The target was a DUF309 domain-containing protein from Paenibacillus.

Target sequence: MRTSYDRLFIRFLKLFNEHRDYYTCHDVMEELWLEEGRKPFYQGLLQVAVGLHHWHHRNTAGAIKLWEAALHKLAPYPDICMGIELGIVRVETALLLEIVSSEEGAQAEPRDITIPIIDVELMQLVSLDDIDLSLD

Starting nanobody, numbered sequentially along the chain: QLQLVESGGGLVQPGGSLRLSCEASGFTISNYPMYWYRQAPGKQRELVAFIDTGGITYYADSVKGRFTISRDNAKNTVYLQMNSLRPEDTAIYYCVTLIEVGKGKFSYWGKGTPVTVSS

Predicted complex (target, then binder):
Amino acid sequence: MRTSYDRLFIRFLKLFNEHRDYYTCHDVMEELWLEEGRKPFYQGLLQVAVGLHHWHHRNTAGAIKLWEAALHKLAPYPDICMGIELGIVRVETALLLEIVSSEEGAQAEPRDITIPIIDVELMQLVSLDDIDLSLD
Amino acid sequence: QLQLVESGGGLVQPGGSLRLSCEASGFTISNYPMYWYRQAPGKQRELVAFIDTGGITYYADSVKGRFTISRDNAKNTVYLQMNSLRPEDTAIYYCVTLIEVGKGKFSYWGKGTPVTVSS
């Protein structure tokens, strides 16, 4: 099925939102980033995910570094971009960065971010079974 | 059955104030983050403010100190108090929340309420 969205982007959203598999998000988005000419948008989203991976594995220094880089890369993009609510993603990433950077953050329980989707076609595609969107 | 209905927009002079309201039905706003977006003529939609379930707020730099988001759980309503309005605040203002549909989380938008700031 041909769509307006790359299957890797759809797979990334499913891994990120549904499965919370931030580690695999790295591989999927790195491939998409290379396909799309190394645009900062894809690397920025990749870094949001990998930062969450590090925080969930108790590496707050790694999370901080990645989220600072992610926010820098994502800053020039619109709040609604590629069918998603990027503005919400940036704000939530910035809030987590603030939490983790504080003294309180050393003891904070790791959280997740959900990437909200606005485009109806993308909503439908993300809702399909993983078998239909295999990356083989 | 879900509904977000914005009101309170209108024409106002620079320096004036407006209070926008967003009445929700079909869900309880205290359990959801609530957002205000705007779209100015010829521009893309931008996030203006949000309030999370714990009451933490965010404001875009362009509106900090002038706009205040709040909610009244008894009325199931979110407000945007807009003070010291400028011509660049002219836009359609949208109330937004996040809903779960199947395995995903999606933004749900009201119809918008127009605000015009001009002399």
């Amino acid at each position: 099925m041909r769509t307006s969205y790359d299957r890797l982007f759809i797979r990334f959203l499913k891994l990120f939102n549904e499965h919370r598999d931030y580690y695999t998000c790295h591989d999927v988005m790195e491939e998409l980033w290379l396909e799309e000419g190394r645009k900062p948008f894809y690397q920025g989203l990749l870094q949001v995910a990998v930062g969450l991976h590090h925080w969930h594995h108790r590496n707050t220094a790694g999370a901080i570094k990645l989220w600072e880089a992610a926010l820098h890369k994502l800053a020039p993009y619109p709040d609604i971009c590629m069918g998603i609510e990027l503005g919400i993603v940036r704000v939530e990433t910035a809030l987590l960065l603030e939490i983790v950077s504080s003294e309180e953050g050393a003891q904070a329980e790791p959280r997740d971010i959900t990437i909200p989707i606005i485009d109806v076609e993308l909503m439908q595609l993300v809702s399909l079974d993983d078998i239909d969107l295999s990356l083989d | 059955q879900l509904q977000l209905v914005e009101s309170g927009g209108g024409l106002v002079q620079p320096g004036g104030s407006l209070r926008l309201s967003c009445e929700a039905s079909g869900f309880t706003i205290s359990n959801y983050p609530m957002y205000w977006y705007r779209q100015a003529p010829g521009k893309q939609r931008e996030l203006v403010a949000f309030i999370d379930t714990g009451g933490i707020t965010y404001y875009a730099d362009s509106v900090k100190g002038r706009f205040t988001i709040s909610r009244d759980n008894a009325k199931n309503t979110v407000y945007l108090q807009m003070n010291s309005l400028r011509p660049e605040d002219t836009a359609i203002y949208y109330c937004v929340t996040l809903i779960e549909v199947g395995k995903g989380k999606f933004s749900y938008w009201g119809k918008g309420t127009p605000v015009t700031v001009s002399s």

Every structure and binding outcome described here came from a computed prediction, not a measurement.

## Round 1: Y58S

The replacement Y58S, in the binder's CDR2 loop, moved predicted binding upward. The starting nanobody could not be placed reliably on the target, whereas the variant could, with Ser58 just grazing target Val91. So faint a contact suggested that shedding the bulky ring mattered more than anything serine added. This variant became the current lead.

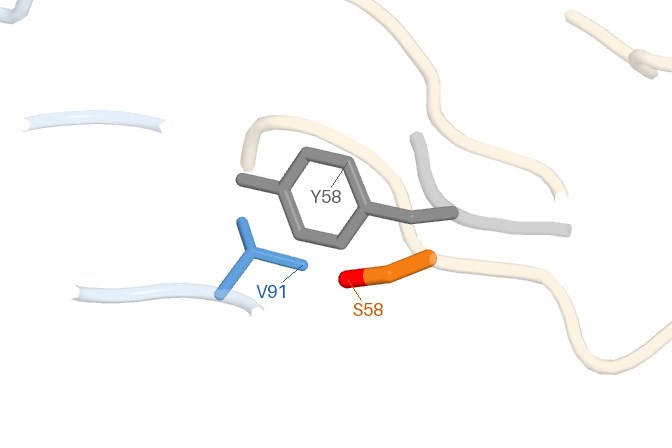
Y58S beside target Val91, with the old side chain in gray, the new one in orange and the target in blue. Only one of the repeated predictions is pictured each time, with dashes for its possible hydrogen bonds; the description keeps to bonds found in a majority of the models.

## Round 2: G104F

The G104F variant, altered in CDR3, was predicted to be a severely impaired binder. Gly104 had made no lasting contact with the target, and with phenylalanine there the nanobody had no dependable binding position. The large, rigid ring may have been hard to accommodate. The current lead kept its glycine.

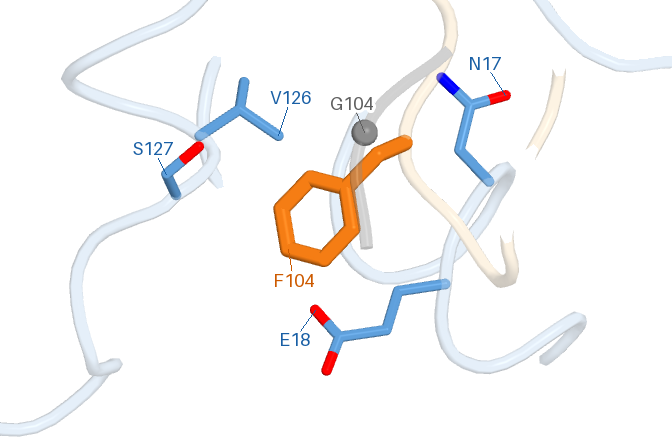
G104F laid onto the earlier design's pose, near target Asn17, Glu18, Val126 and Ser127.

## Round 3: S107L

Predicted affinity after S107L, in CDR3, was greatly reduced. Ser107 had rested against target Glu85 and formed a hydrogen bond with it, while the leucine variant gave no trustworthy complex. A small hydroxyl suits a carboxylate, and leucine probably both removed that bond and crowded the site. Serine stayed.

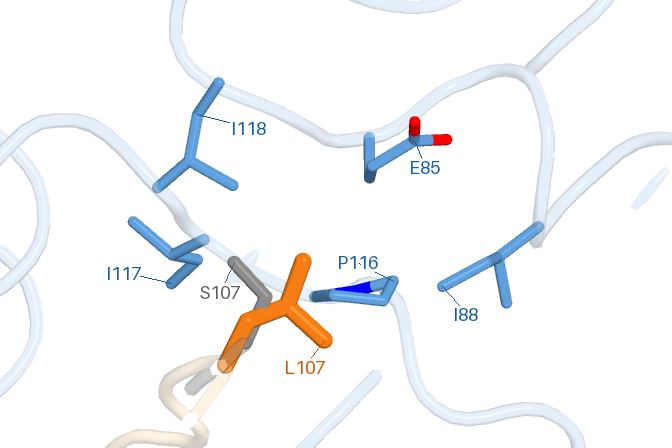
S107L among target Glu85, Ile88, Pro116, Ile117 and Ile118.

## Round 4: F106V

The CDR3 replacement F106V brought an increase in predicted binding. Both the old ring and the new valine lay against target Met123, so the hydrophobic pairing survived. Elsewhere, binder Leu98 gained contact with target Ile88, while binder Trp109 lost a hydrogen bond to target Glu85. The smaller side chain may have let the loop settle differently. Val106 joined Ser58 in the current lead.

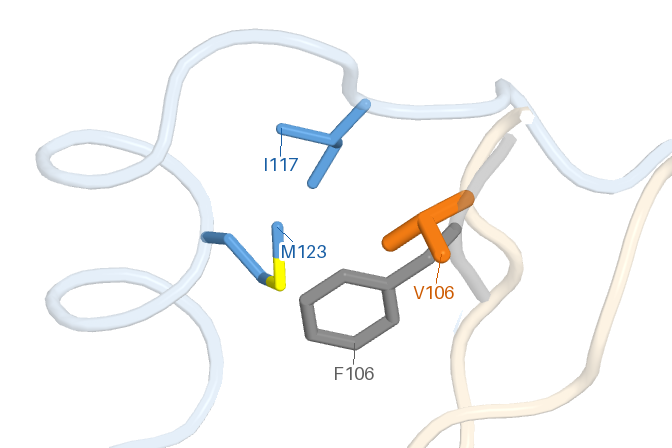
F106V next to target Ile117 and Met123.

## Round 5: Y35N, I56V and S58W

With Y35N in CDR1 and I56V and S58W in CDR2, the computed strength of binding shrank sharply. Binder Tyr35 had leaned on target Ile88, while binder Ile56 and Ser58 had brushed target Leu95 and Val91, respectively. The variant could not be positioned with confidence. Losing a ring at 35 or restoring bulk at 58 could have been responsible, but the effects were inseparable, and none of the replacements was kept.

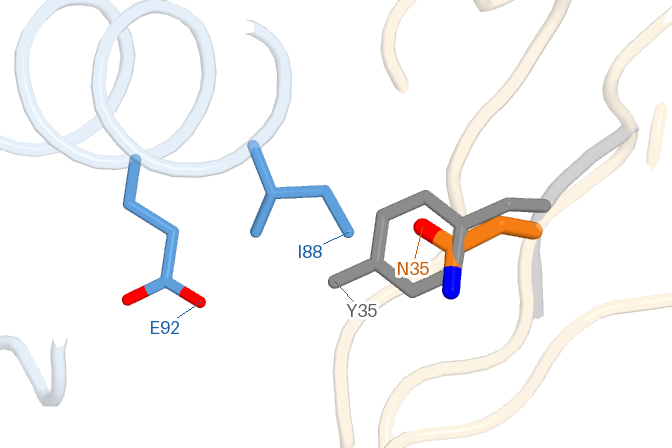
Y35N near target Ile88 and Glu92.

## Round 6: G104F

G104F, now tried alongside Val106, sent predicted binding downward. Gly104 had only skimmed target Thr114, whereas Phe104 reached target Ile117, Val126 and Ser127. However, binder Leu47 lost its contact with target Gly87, and binder Trp109 its contact with target Ile118. The ring seemed to gain local packing at the expense of the framework's fit, and the current lead stood.

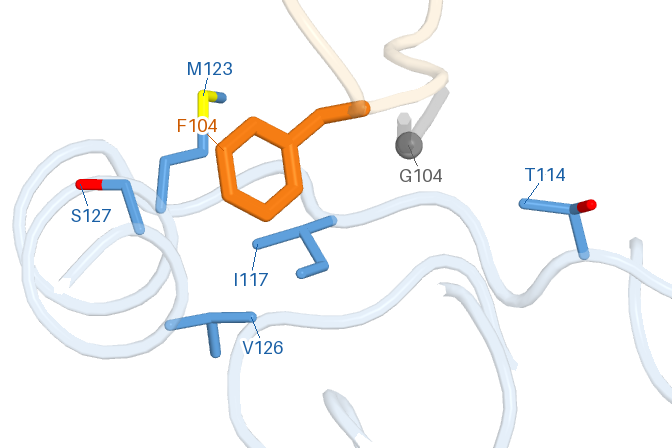
G104F with target Thr114, Ile117, Met123, Val126 and Ser127.

## Round 7: L98M

The computed verdict on L98M, in CDR3, was a badly impaired binder. Binder Leu98 had nestled against target Ile88 and Pro116, but no reliable arrangement emerged with methionine. Both residues are hydrophobic, so the difference probably lay in shape: leucine is compact and branched, methionine longer and more flexible. Leucine was retained.

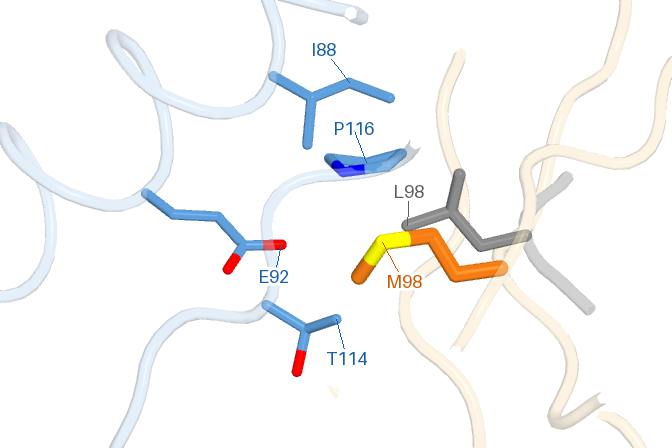
L98M among target Ile88, Glu92, Thr114 and Pro116.

## Round 8: D52N, G54A and G104L

After D52N and G54A in CDR2 and G104L in CDR3, predicted affinity was greatly improved. Binder residue 52 grazed target Leu95 both before and after, and residue 54 had no consistent partner in either form. Position 104 traded glycine's faint touch on target Thr114 for leucine's packing against target Met123 and Val126, nonpolar helix residues well suited to an aliphatic side chain. That made G104L the likeliest contributor, although this round alone could not isolate it. All three replacements entered the current lead.

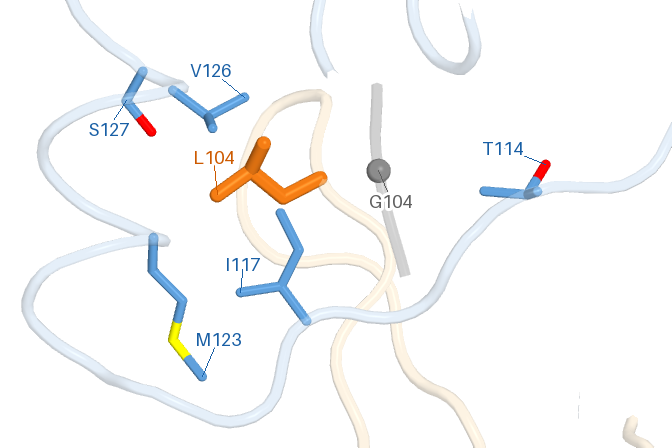
G104L with target Thr114, Ile117, Met123, Val126 and Ser127.

## Round 9: S58K

S58K, in CDR2, produced essentially no change in predicted binding. Where serine had scarcely reached target Val91, lysine lay along target Val91 and Leu95 and formed a salt bridge with target Glu98. The cost of ordering and partly desolvating a long, charged side chain may have cancelled these additions. The current lead kept Ser58.

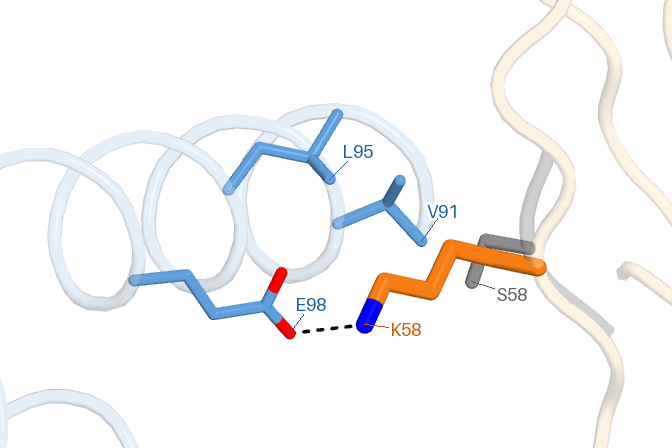
S58K alongside target Val91, Leu95 and Glu98.

## Round 10: V106D

For the CDR3 variant V106D, the modelled strength of binding fell steeply. Val106 had sat against target Met123, and with aspartate the complex became uncertain. A carboxylate gives up favorable interactions with water when pressed against a nonpolar surface, which probably explained the loss. The replacement was discarded.

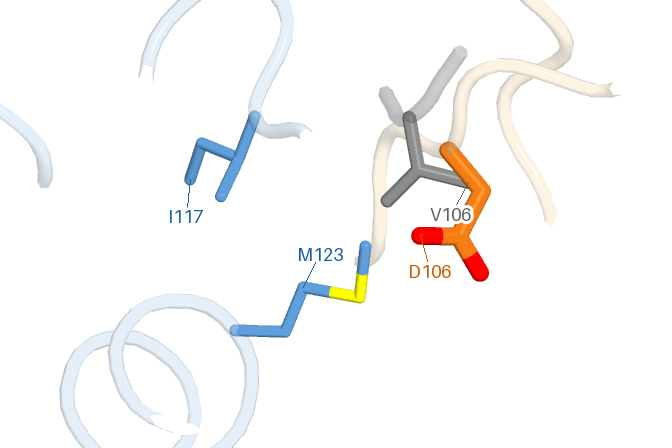
V106D laid onto the earlier design's pose, beside target Ile117 and Met123.

## Round 11: Y35F, F50D and L98F

Together, Y35F, F50D and L98F, one in each CDR, drove predicted binding far downward. Binder Tyr35 had contacted target Ile88, binder Phe50 had covered target Val91 and Leu95, and binder Leu98 had met target Pro116. No credible placement remained. Putting a charge against the hydrophobic helix face at position 50 was a plausible cause, but the other two replacements could not be cleared. The current lead was unchanged.

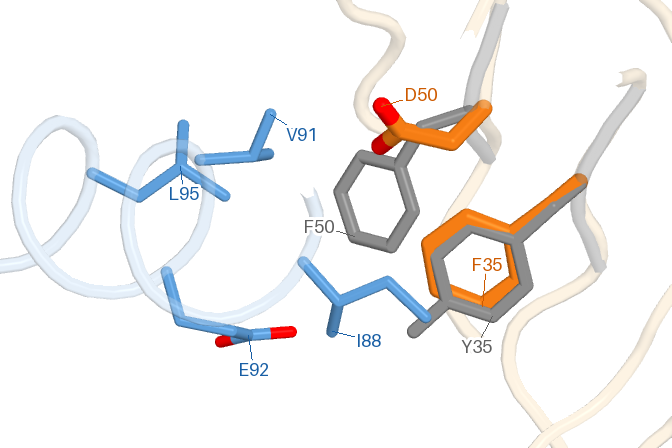
F50D and Y35F laid onto the earlier design's pose, with target Ile88, Val91, Glu92 and Leu95.

## Round 12: I56K, K105E and V106M

The variant combining I56K in CDR2 with K105E and V106M in CDR3 was predicted to be a much poorer binder. Binder Ile56 and Val106 had rested on target Leu95 and Met123, respectively. Binder Lys105 had lain against target Thr114 and shared a backbone hydrogen bond with target Ile117.

In the variant the nanobody shifted, none of the new residues held a steady contact, and binder Lys103 lost its salt bridge to target Glu18. The altered charges may have displaced it, but no single replacement could be blamed. The set was dropped.

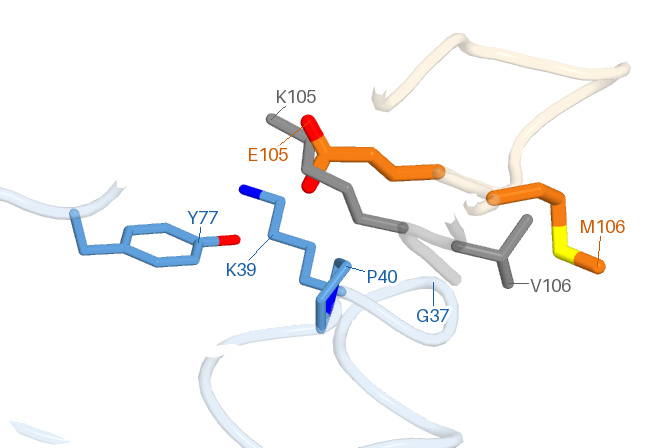
K105E and V106M, with the old binder laid onto the new pose, near target Gly37, Lys39, Pro40 and Tyr77.

## Round 13: L104Y

Expected affinity after L104Y, in CDR3, was heavily reduced. Leu104 had fitted against target Met123 and Val126, whereas the tyrosine variant found no well-defined position. Together with both phenylalanine results, this suggested that the site accommodated aromatic rings poorly. Leucine remained in the current lead.

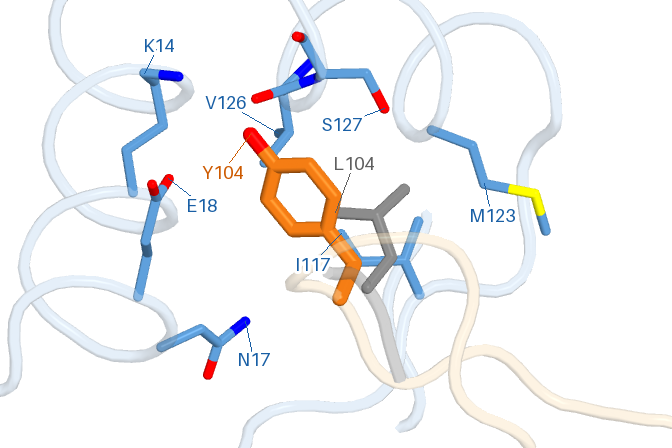
L104Y laid onto the earlier design's pose, with target residues including Asn17, Glu18, Met123 and Val126.

## Round 14: S58P, L98F and S107F

Combining S58P in CDR2 with L98F and S107F in CDR3 caused a large decrease in predicted binding. Binder Ser58 had lightly touched target Val91, and binder Leu98 had abutted target Pro116. Binder Ser107 had hydrogen-bonded to target Glu85 and, backbone to backbone, to target Ile117. The variant could not be placed reliably. The new rings may have crowded that pairing, or proline may have distorted CDR2. None was carried forward.

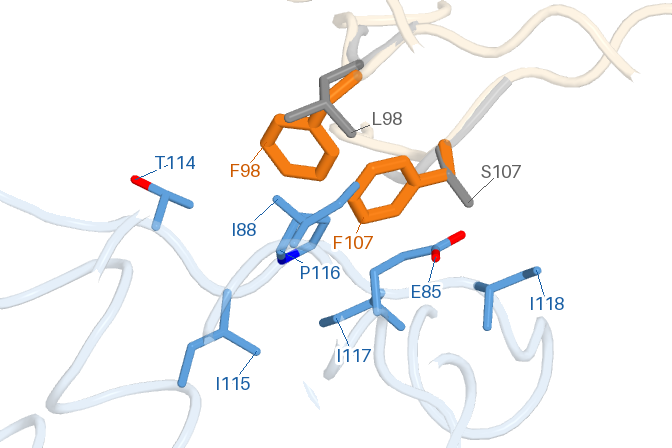
S107F and L98F laid onto the earlier design's pose, with target Glu85, Ile88 and Thr114 through Ile118.

## Round 15: L104G

With the CDR3 reversion L104G, the predicted strength of binding shrank drastically. Removing the side chain that had met target Met123 and Val126 left no convincing complex. Because binder Asn52 and Ala54 were still present, this comparison isolated Leu104 and showed that the other two replacements from round 8 could not sustain the gain alone. Leu104 was kept.

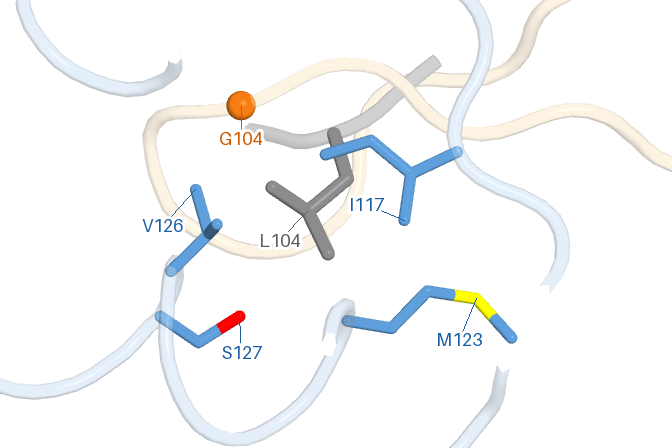
L104G near target Ile117, Met123, Val126 and Ser127.

## Round 16: V106M

On its own, the CDR3 replacement V106M shifted predicted binding upward. Valine had reached target Met123, while methionine extended to target Ile118 and Val120 as well. Binder Val101 also gained contact with target Met123, and binder Leu104 with target Asn17, although binder Lys103 lost its salt bridge to target Glu18.

A flexible, nonpolar chain apparently followed this patch better than short valine, rigid phenylalanine or charged aspartate. The result also implied that the loss in round 12 had depended on the accompanying replacements. This variant became the current lead.

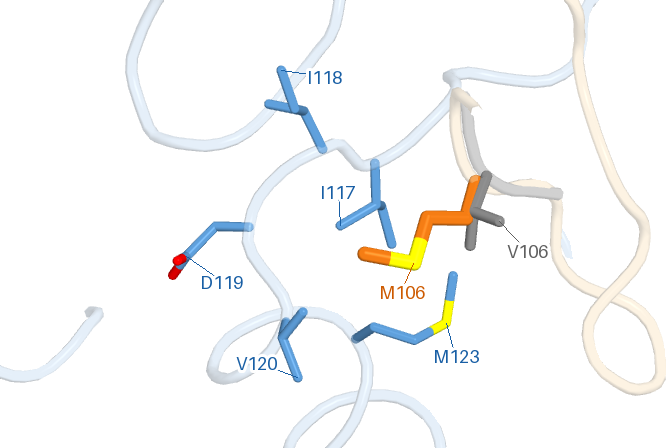
V106M against target Ile117, Ile118, Asp119, Val120 and Met123.

## Round 17: Y35T, S58T and V101I

The prediction for Y35T, S58T and V101I, one in each CDR, was a greatly impaired binder. Binder Tyr35, Ser58 and Val101 had touched target Ile88, Val91 and Met123, respectively, the serine only faintly. The nanobody moved, leaving both threonines without steady partners and Ile101 against target Lys39. Binder Phe50, Lys103 and Leu104 also parted from target Leu95, Glu18 and Asn17, in that order. Loss of the Tyr35 ring was one possible cause, though it was not tested alone. The current lead stood.

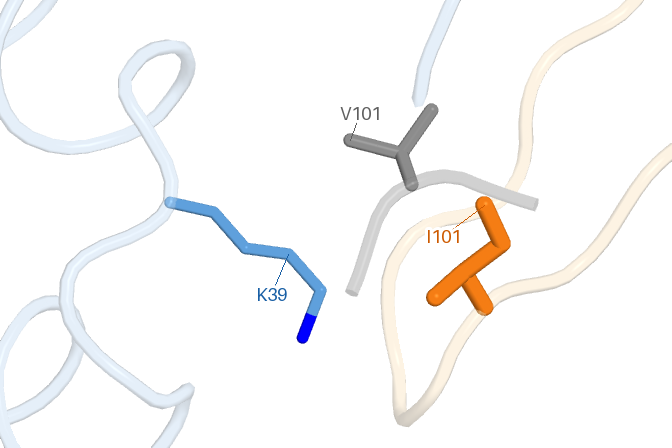
V101I beside target Lys39, with the old binder laid onto the new pose.

## Round 18: S107Y

Computed affinity after S107Y, in CDR3, was sharply reduced. Ser107 had formed hydrogen bonds with target Glu85 and the backbone of target Ile117, and the tyrosine variant had no dependable placement. Tyrosine also carries a hydroxyl, but at the end of a bulky ring. As with leucine, the site probably lacked room, and serine was retained.

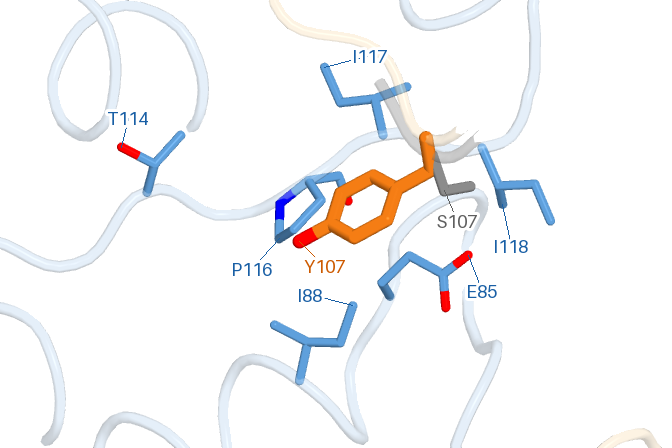
S107Y laid onto the earlier design's pose, with target residues including Glu85, Ile88, Pro116 and Ile117.

## The final design

The best design carried D52N, G54A, Y58S, G104L and F106M. Its predicted binding was far better than that of the starting nanobody, and its interface was modelled with confidence.

Final sequence: QLQLVESGGGLVQPGGSLRLSCEASGFTISNYPMYWYRQAPGKQRELVAFINTAGITSYADSVKGRFTISRDNAKNTVYLQMNSLRPEDTAIYYCVTLIEVGKLKMSYWGKGTPVTVSS

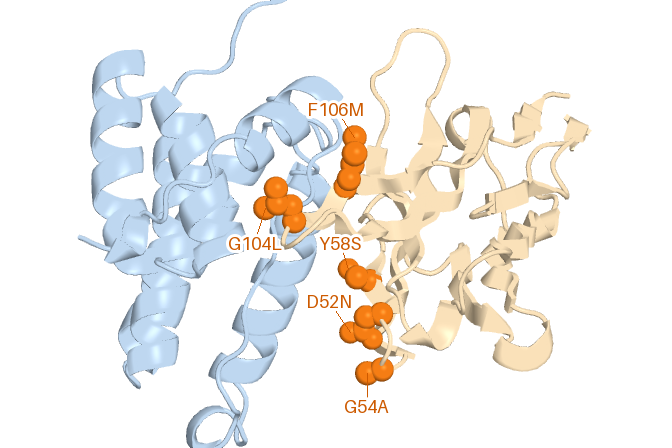
The whole final complex, with the target in pale blue, the binder in pale orange and the side chains that differ from the start as orange spheres.

## What the target wanted from a binder

The predictions favored a CDR3 that combined backbone pairing with nonpolar, nonaromatic side chains. Binder Lys105 and Ser107 paired with the backbone of target Ile117, and the small serine also hydrogen-bonded to target Glu85. Leucine suited binder position 104, against target Asn17, Met123 and Val126, and methionine suited 106, against target Ile118, Val120 and Met123. Leucine was preferred at binder position 98, beside target Pro116.

Outside CDR3, the aromatic binder residues Tyr35 and Phe50 covered target Ile88, Val91 and Leu95, though neither was replaced singly. The framework also took part: binder Tyr37 and Trp109 met target Ile80 and hydrogen-bonded to target Glu85, while binder Leu47 lay against target Asp79, Gly87 and Ile88. At binder position 58, serine did better than tyrosine, and lysine offered no further gain.

In the binder, the predictions argued against aromatic rings or glycine at 104, aspartate at 106, bulky residues at 107 and methionine at 98. They favored side chains shaped to the target's hydrophobic patches, and extra contacts alone did not guarantee a better design.